Variants of a minibinder against a ketoacyl reductase

Our target was 3-oxoacyl-[acyl-carrier protein] reductase from Nocardiaceae. The site combined a helical stretch rich in hydrophobic side chains with loops bearing several arginines. The structures were computed, not measured, as was every verdict on whether a mutation strengthened binding, weakened it or left it alone.

The target sequence: MTNDNPVAVVTGAGRGIGRALAIRLATDGFDVAGTWNRDEKAADETKSRVEDLGRRCLMYRSDVSDPGATASLVEQVASDFGQVDAVVHNAGIASRGRFVSDTEPAEIQRVLAVHALGAFYLCSGLAPILRKSTRGSIVLMSSVATSNPSPGGAPYMMGKAALEALAQTLGLEERTHGTRVNVVAPGLVATDMGDRLARALTGADDAASLDAAMPFGRVTRPADVADLVSFLVSNAAAQVTGQRIEIHGGKPEVTR

The starting binder, 88 residues long: MSKKLIALLTLLMAQIGENSEDEDAEEKAIKYAKAFAENPEKLKEFVEKILNGEDVDNFSPGDPDGLDIRVDPDVRWLSQQILAELNS

Modelled complex:
């Protein structure tokens, strides 16, 4: 261990859930190695937010679907931080929403490459480093889509389901080294655009306006997802591995 | 329009806007949210078209590579909740 603080790797850390993950893990005391691919300005903002909390943050441009880029990322994180204690794989893309019969092979390859193969490359590279940690933890970000399918959702669902299968196998392999592996599957999560639309529609700065839609009286926000991940990577979850946990604000009558 | 329905409508249009490739996606989402808030019957027609797989004006996939809002699971869930609220 060559770093003063525990180190968290967060993929897709530039905005949304990924930014909230980086910020919450920094609040928990982690230095952060974040990744981004296309939006450097968003990544710089996340970096500033983590540094304002007094933690070290480095942001790496990385296409998670590229095994060469991932190998380079792993080497750079090891060189720059000297350790890894938590990994949160959040990078992902939407699919085009076509029916299976209309989906081009390139689309399914693209979605699987980001979600499934990207997770595999990252875990393959980081798991040996995590074994050196006394608190090693991996969280893979999935979606409620794997338990709530819809027409046109096959590429996305397949990518996330494959990622969940990876988590199950990896958890069994790495538990003998003390590394825990869990899956978080968010449902609907409100965004900054949702808040801006609420202000535009109501004419008031009323953050509670979206909350009436949800059974718990509050819409799930990126910070709520980050709170669950924070628990899963913490010592409070030392007995928790191999789990898939949905977070969706109590959606009524969710059928599986 | 109830607070719950306004919240559902806002979340629906935000989800559509987040998934849009248009540079004016947020401005468009605001415009439609305001129009639907003033006309619940048009909102009902819109969400029914989504749930039935029917063509939705200005959001229809004319581009084979475009995102189809009718199959987005969050769009569909929100549409179901809106329809249930309008019918209650």
């Amino acid at each position: 261990m060559t770093n003063d603080n525990p180190v968290a790797v967060v993929t897709g850390a530039g905005r949304g859930i990924g930014r909230a993950l980086a910020i919450r893990l920094a609040t928990d005391g982690f230095d952060v190695a974040g990744t981004w691919n296309r939006d450097e300005k968003a990544a710089d903002e996340t970096k500033s937010r983590v540094e304002d909390l007094g933690r070290r943050c480095l942001m790496y441009r990385s296409d998670v679907s590229d095994p060469g880029a991932t190998a380079s990322l792993v080497e750079q994180v090891a060189s720059d931080f000297g350790q890894v204690d938590a990994v949160v794989h959040n990078a992902g893309i939407a699919s085009r929403g076509r029916f299976v019969s209309d989906t081009e092979p390139a689309e399914i390859q693209r979605v699987l490459a980001v979600h499934a193969l990207g997770a595999f490359y990252l875990c393959s590279g980081l798991a040996p480093i995590l074994r050196k940690s006394t608190r090693g933890s991996i969280v893979l970000m999935s979606s409620v889509a794997t338990s709530n399918p819809s027409p046109g959702g096959a590429p996305y669902m397949m990518g996330k389901a494959a990622l969940e299968a990876l988590a199950q196998t990896l958890g069994l392999e790495e538990r003998t080294h003390g590394t825990r592996v869990n899956v978080v599957a968010p449902g609907l999560v409100a965004t900054d655009m949702g808040d801006r639309l609420a202000r535009a529609l109501t004419g008031a700065d009323d953050a509670a306006s979206l909350d009436a839609a949800m059974p718990f009286g509050r819409v799930t926000r990126p910070a709520d997802v980050a709170d669950l991940v924070s628990f899963l990577v913490s010592n409070a979850a030392a007995q928790v591995t191999g789990q898939r946990i949905e977070i969706h604000g109590g959606k009524p009558e969710v059928t599986r | 329009m109830s607070k719950k329905l306004i919240a559902l409508l806002t979340l629906l249009m935000a989800q559509i806007g987040e998934n849009s490739e248009d540079e004016d996606a947020e401005e468009k989402a605001i415009k439609y949210a305001k129009a639907f808030a003033e006309n619940p019957e048009k909102l009902k027609e819109f969400v029914e078209k989504i749930l039935n797989g029917e063509d939705v004006d200005n959001f229809s996939p004319g581009d084979p590579d475009g995102l189809d809002i009718r199959v987005d699971p969050d769009v569909r869930w929100l549409s179901q909740q809106i329809l249930a609220e309008l019918n209650s």

Each round mutated the best design so far, which we'll call the baseline, and was compared with it.

Round 1. We began with T10Y and E18G in the binder's first helix. Thr10 rested against the target's Leu197, Ala198 and Leu210, while Glu18 hydrogen-bonded to its Thr191 and touched Met193. When we introduced the pair, what we saw was far looser predicted binding. The binder could not be placed reliably. Tyrosine may have crowded a snug spot, or glycine may have cost contacts and helix stability.

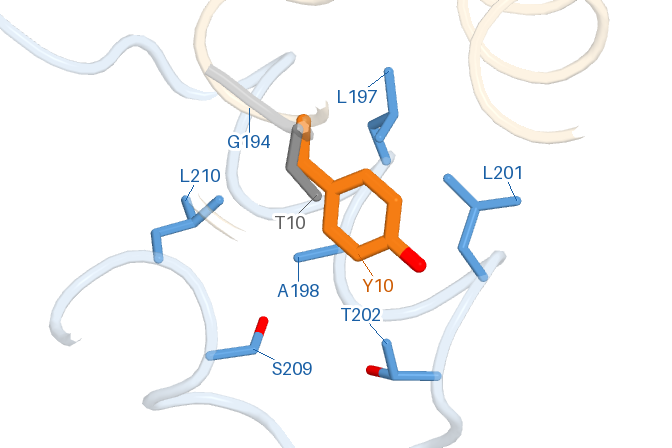
T10Y near target Leu197, Ala198 and Leu210, with the old side chain gray, the new one orange and target residues blue. These views use one predicted model apiece and draw its polar contacts as dashes; the text counts only contacts that most of the models share.

Round 2. E18H replaced that same partner of target Thr191, and L67Q changed a loop leucine that grazed target Ser95 and Arg96. On a quick pass, the pair seemed to hurt predicted binding badly. No trustworthy complex emerged. Having lost Glu18 twice, we could suspect it mattered, though neither round changed it alone.

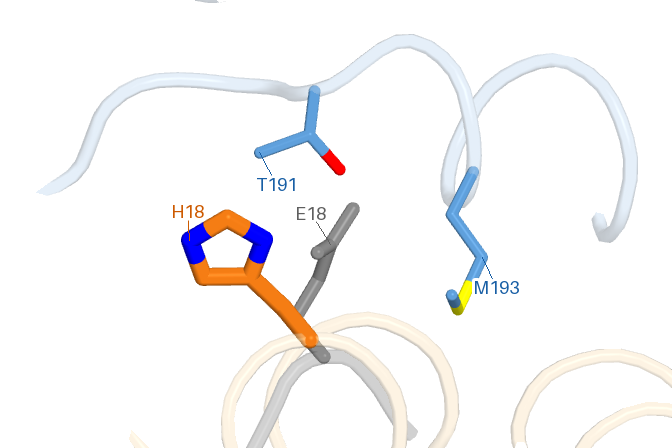
E18H beside target Thr191 and Met193.

Round 3. D57N altered a loop aspartate that had no lasting contact with the target. Once it was made, the binder was expected to grip far more tightly than the baseline, and it became the new baseline. Asn57 hydrogen-bonded to target Arg96, and the binder shifted, its Asp68 forming a salt bridge to the same arginine. Perhaps shedding a negative charge helped this acidic binder loop settle.

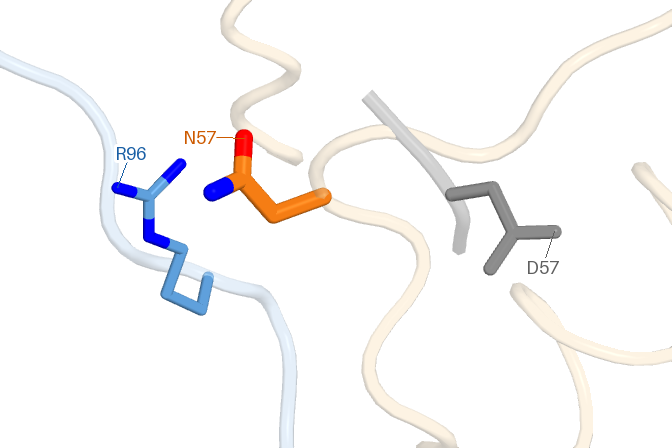
D57N beside target Arg96, with the old binder superimposed on the new pose.

Round 4. N57S put a shorter, still neutral side chain where asparagine had bonded to target Arg96. The short version: likely no change in predicted binding, so we kept Asn57. Serine only brushed the arginine, suggesting that being rid of aspartate mattered more than the hydrogen bond itself.

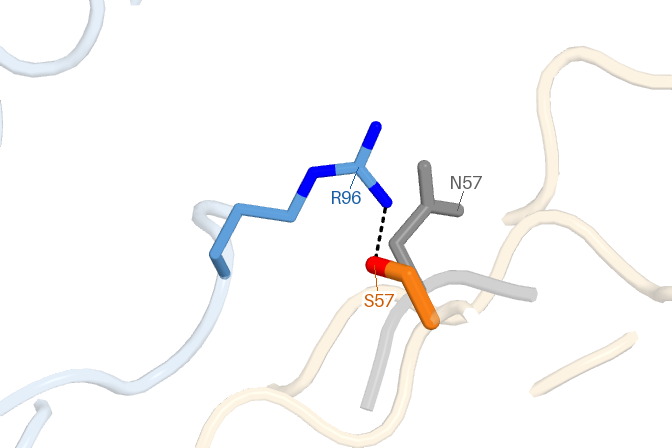
N57S beside target Arg96.

Round 5. R76A trimmed a fourth-helix arginine that lay against target Pro151 and hydrogen-bonded to its backbone. When we introduced it, predicted binding held steady, and the baseline stood. Alanine lost both interactions and just reached target Ser150, so those contacts apparently contributed little on balance.

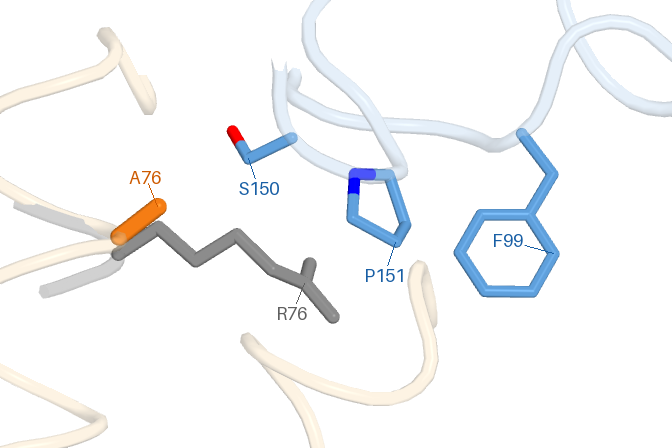
R76A near target Phe99, Ser150 and Pro151.

Round 6. Next came E26L with N57D. Glu26, in the second helix, touched target Met193 and formed a salt bridge with Arg196, while Asn57 bonded to target Arg96. At a glance, the pair seemed to hurt computed binding severely. There was no dependable pose to inspect. Leucine could not have kept the salt bridge, but the return of Asp57 might have explained the drop by itself.

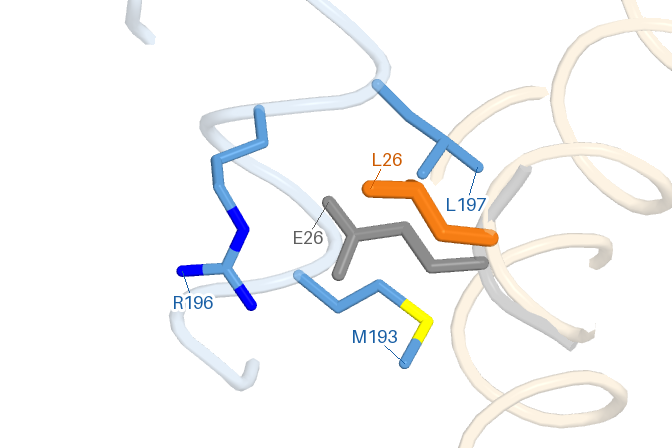
E26L near target Met193, Arg196 and Leu197, with the variant superimposed on the earlier pose.

Round 7. E18Q and E21R replaced two binder glutamates. By now Glu18 paired with target Arg15 besides contacting Thr191 and Met193, and Glu21, in a loop, formed salt bridges with target Arg38 and Arg110. With both mutations made, the binder was expected to hold far more loosely than the baseline. Its placement was uncertain, but neutralizing one acid and reversing the other's charge plausibly clashed with this arginine-rich patch.

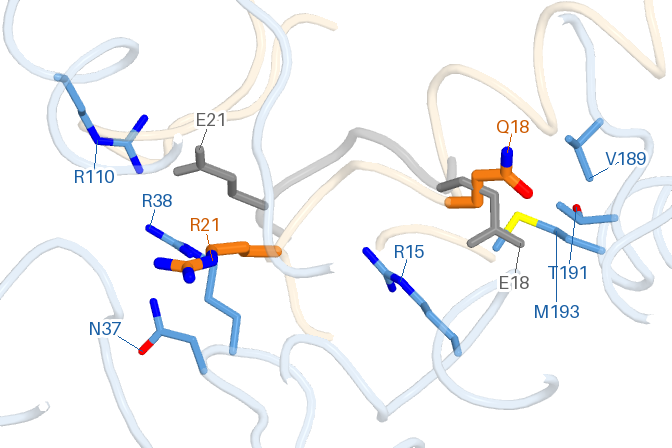
E18Q and E21R near target Arg15, Arg38, Arg110 and Thr191, overlaid on the earlier pose.

Round 8. D55Q changed a loop aspartate that skimmed target Arg98. In short, predicted binding was likely unchanged, and we kept Asp55. Glutamine made the same faint contact. Removing a negative charge from this loop was evidently no general recipe, and the position seemed to matter.

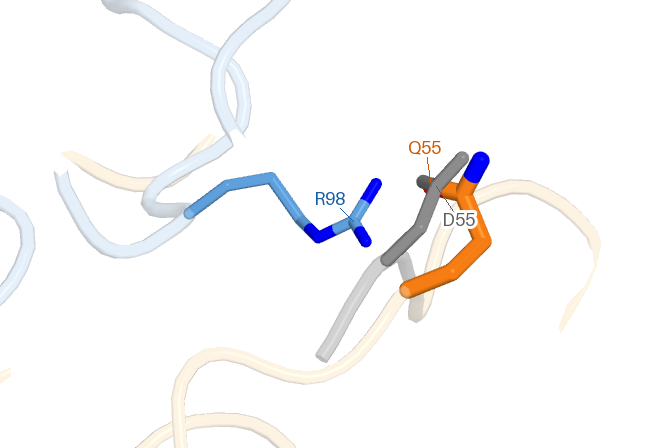
D55Q beside target Arg98.

Round 9. A14I and E18W added bulk to the first helix. Ala14 lightly touched target Met193, Gly194 and Leu197, while Glu18 engaged target Arg15, Thr191 and Met193. When we introduced them, we saw much looser modelled binding. Isoleucine settled against Gly194, but tryptophan merely grazed Met193. Losing the glutamate's salt bridge and hydrogen bonds was the likely cost, although Ile14 could have contributed.

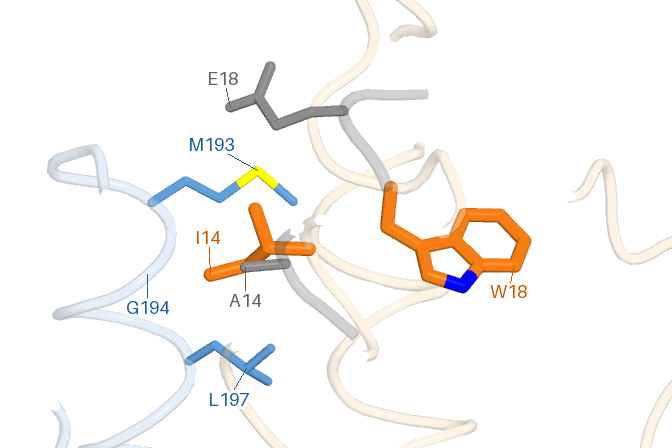
A14I and E18W near target Met193, Gly194 and Leu197, with the old binder overlaid on the new pose.

Round 10. M13I changed a first-helix methionine that just reached target Leu197, and N57D again replaced the partner of target Arg96. On a quick pass, they seemed to hurt predicted binding greatly. Ile13 nestled against Leu197, but Asp57 let go of the target, the binder shifted, and its Glu18 lost the salt bridge to target Arg15. Given round 3, aspartate was the likelier cause.

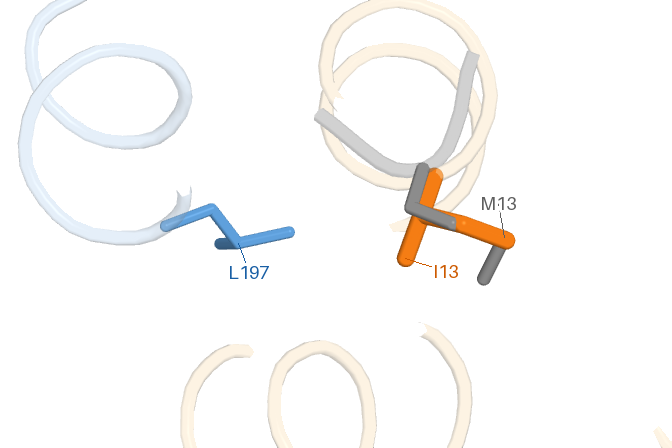
M13I beside target Leu197, with the old binder overlaid on the new pose.

Round 11. E21D shortened the loop acid bridging target Arg38 and Arg110, and I30L reshaped a second-helix side chain lying on target Leu197 and Ala200. Once both were made, the binder was predicted to grip more tightly, and we carried both into the baseline. Asp21 retained the salt bridge to Arg38 only, and Leu30 kept the same partners. A subtly better fit was possible, but the contacts neither explained the gain nor assigned it to one mutation.

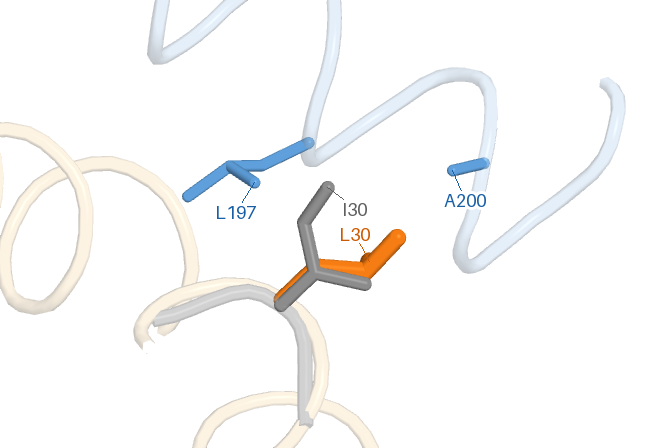
I30L beside target Leu197 and Ala200.

Round 12. Q15R replaced a first-helix glutamine that brushed target Val189. The short version: likely much worse binding, by prediction. Arginine found no stable partner, and the binder moved, its Ser20 losing a backbone hydrogen bond to target Arg15 and its Asp21 no longer resting on target Arg38. A long, positive side chain may have been unwelcome near these basic loops.

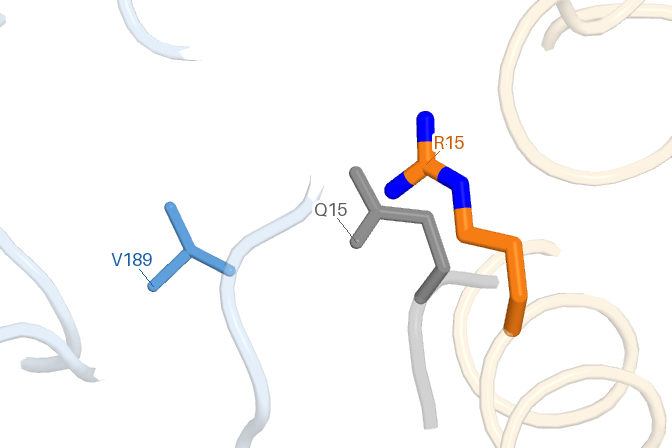
Q15R near target Val189.

Round 13. L51F enlarged a third-helix leucine that scarcely reached target Phe99. When we introduced it, we saw steady computed binding, and the baseline stayed. Phenylalanine made equally little contact, presumably because the position lay too far out to add useful packing.

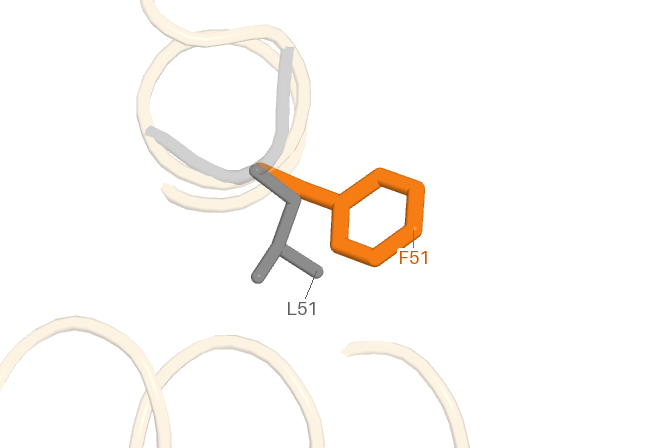
L51F, with no target residue near enough to draw.

Round 14. P73S replaced a fourth-helix proline seated against target Ala145 and Tyr156. At a glance, it seemed to hurt predicted binding, so proline stayed. Serine lost Tyr156 and only skimmed Ala145. The proline ring probably supplied nonpolar surface, and perhaps rigidity, that a small polar residue lacked.

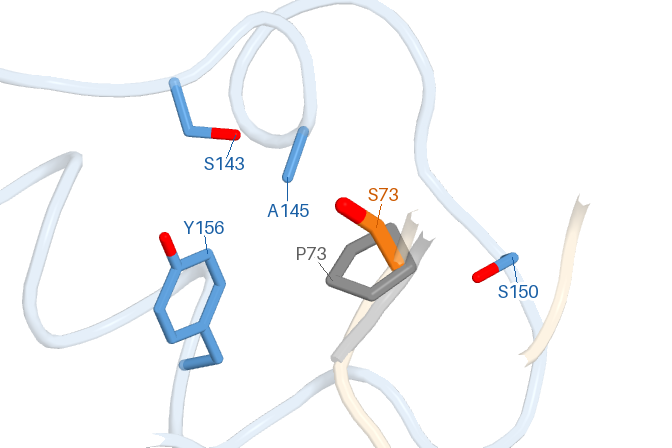
P73S near target Ser143, Ala145, Ser150 and Tyr156.

Round 15. D74I changed a fourth-helix aspartate that leaned on target Leu188. Once it was made, the binder was expected to grip about as tightly as the baseline, which we retained. Isoleucine kept that contact and added target Gly187, suggesting that this position could pack with or without a charge.

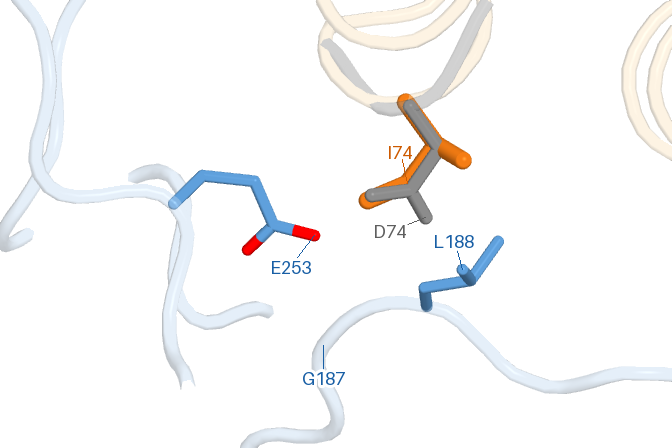
D74I near target Gly187, Leu188 and Glu253.

Round 16. L30V shrank the side chain on target Leu197 and Ala200. Alongside it, R70L replaced a loop arginine that hydrogen-bonded to the backbone of target Ala94 and sat near the similarly charged Arg96. In short, modelled binding was likely unchanged, and neither was kept. Valine held the same partners, while Leu70 lay along target Ile93 through Arg96. Added packing and reduced repulsion may have offset the lost hydrogen bond, or the two mutations may have cancelled out.

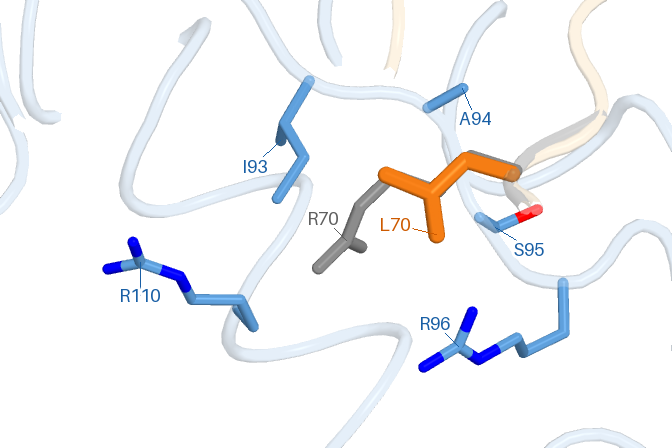
R70L near target Ile93, Ala94, Ser95 and Arg96.

The best design overall came from round 11. It carried D57N, E21D and I30L, and was predicted to bind far better than the start, with a confidently modelled interface.

Its sequence: MSKKLIALLTLLMAQIGENSDDEDAEEKALKYAKAFAENPEKLKEFVEKILNGEDVNNFSPGDPDGLDIRVDPDVRWLSQQILAELNS

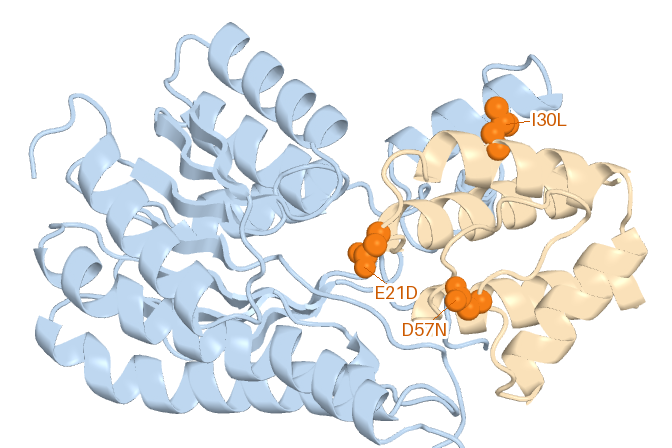
The final complex, with the target pale blue, the binder pale orange and side chains differing from the start as orange spheres.

So what did this target want? The predictions favored compact or aliphatic side chains over its helical patch, with binder Thr10 and Leu30 on target Leu197, and binder Ala7, Leu8 and Leu11 on nearby Leu210. They favored proline at binder position 73, against target Ala145 and Tyr156. They also appeared to favor binder acids: Glu18 at target Thr191, Asp21 at Arg38 and Glu26 at Arg196, though none was tested alone. The clearest preference was for a neutral polar residue, asparagine or serine, at binder position 57 beside target Arg96, which took its salt bridge from binder Asp68.

Binder positions 51, 55, 74 and 76 tolerated the mutations tried. What the predictions argued against was aspartate at 57, arginine at 15 and serine at 73, and, less certainly, replacing Glu18, adding bulk at 10 or putting a positive charge at 21.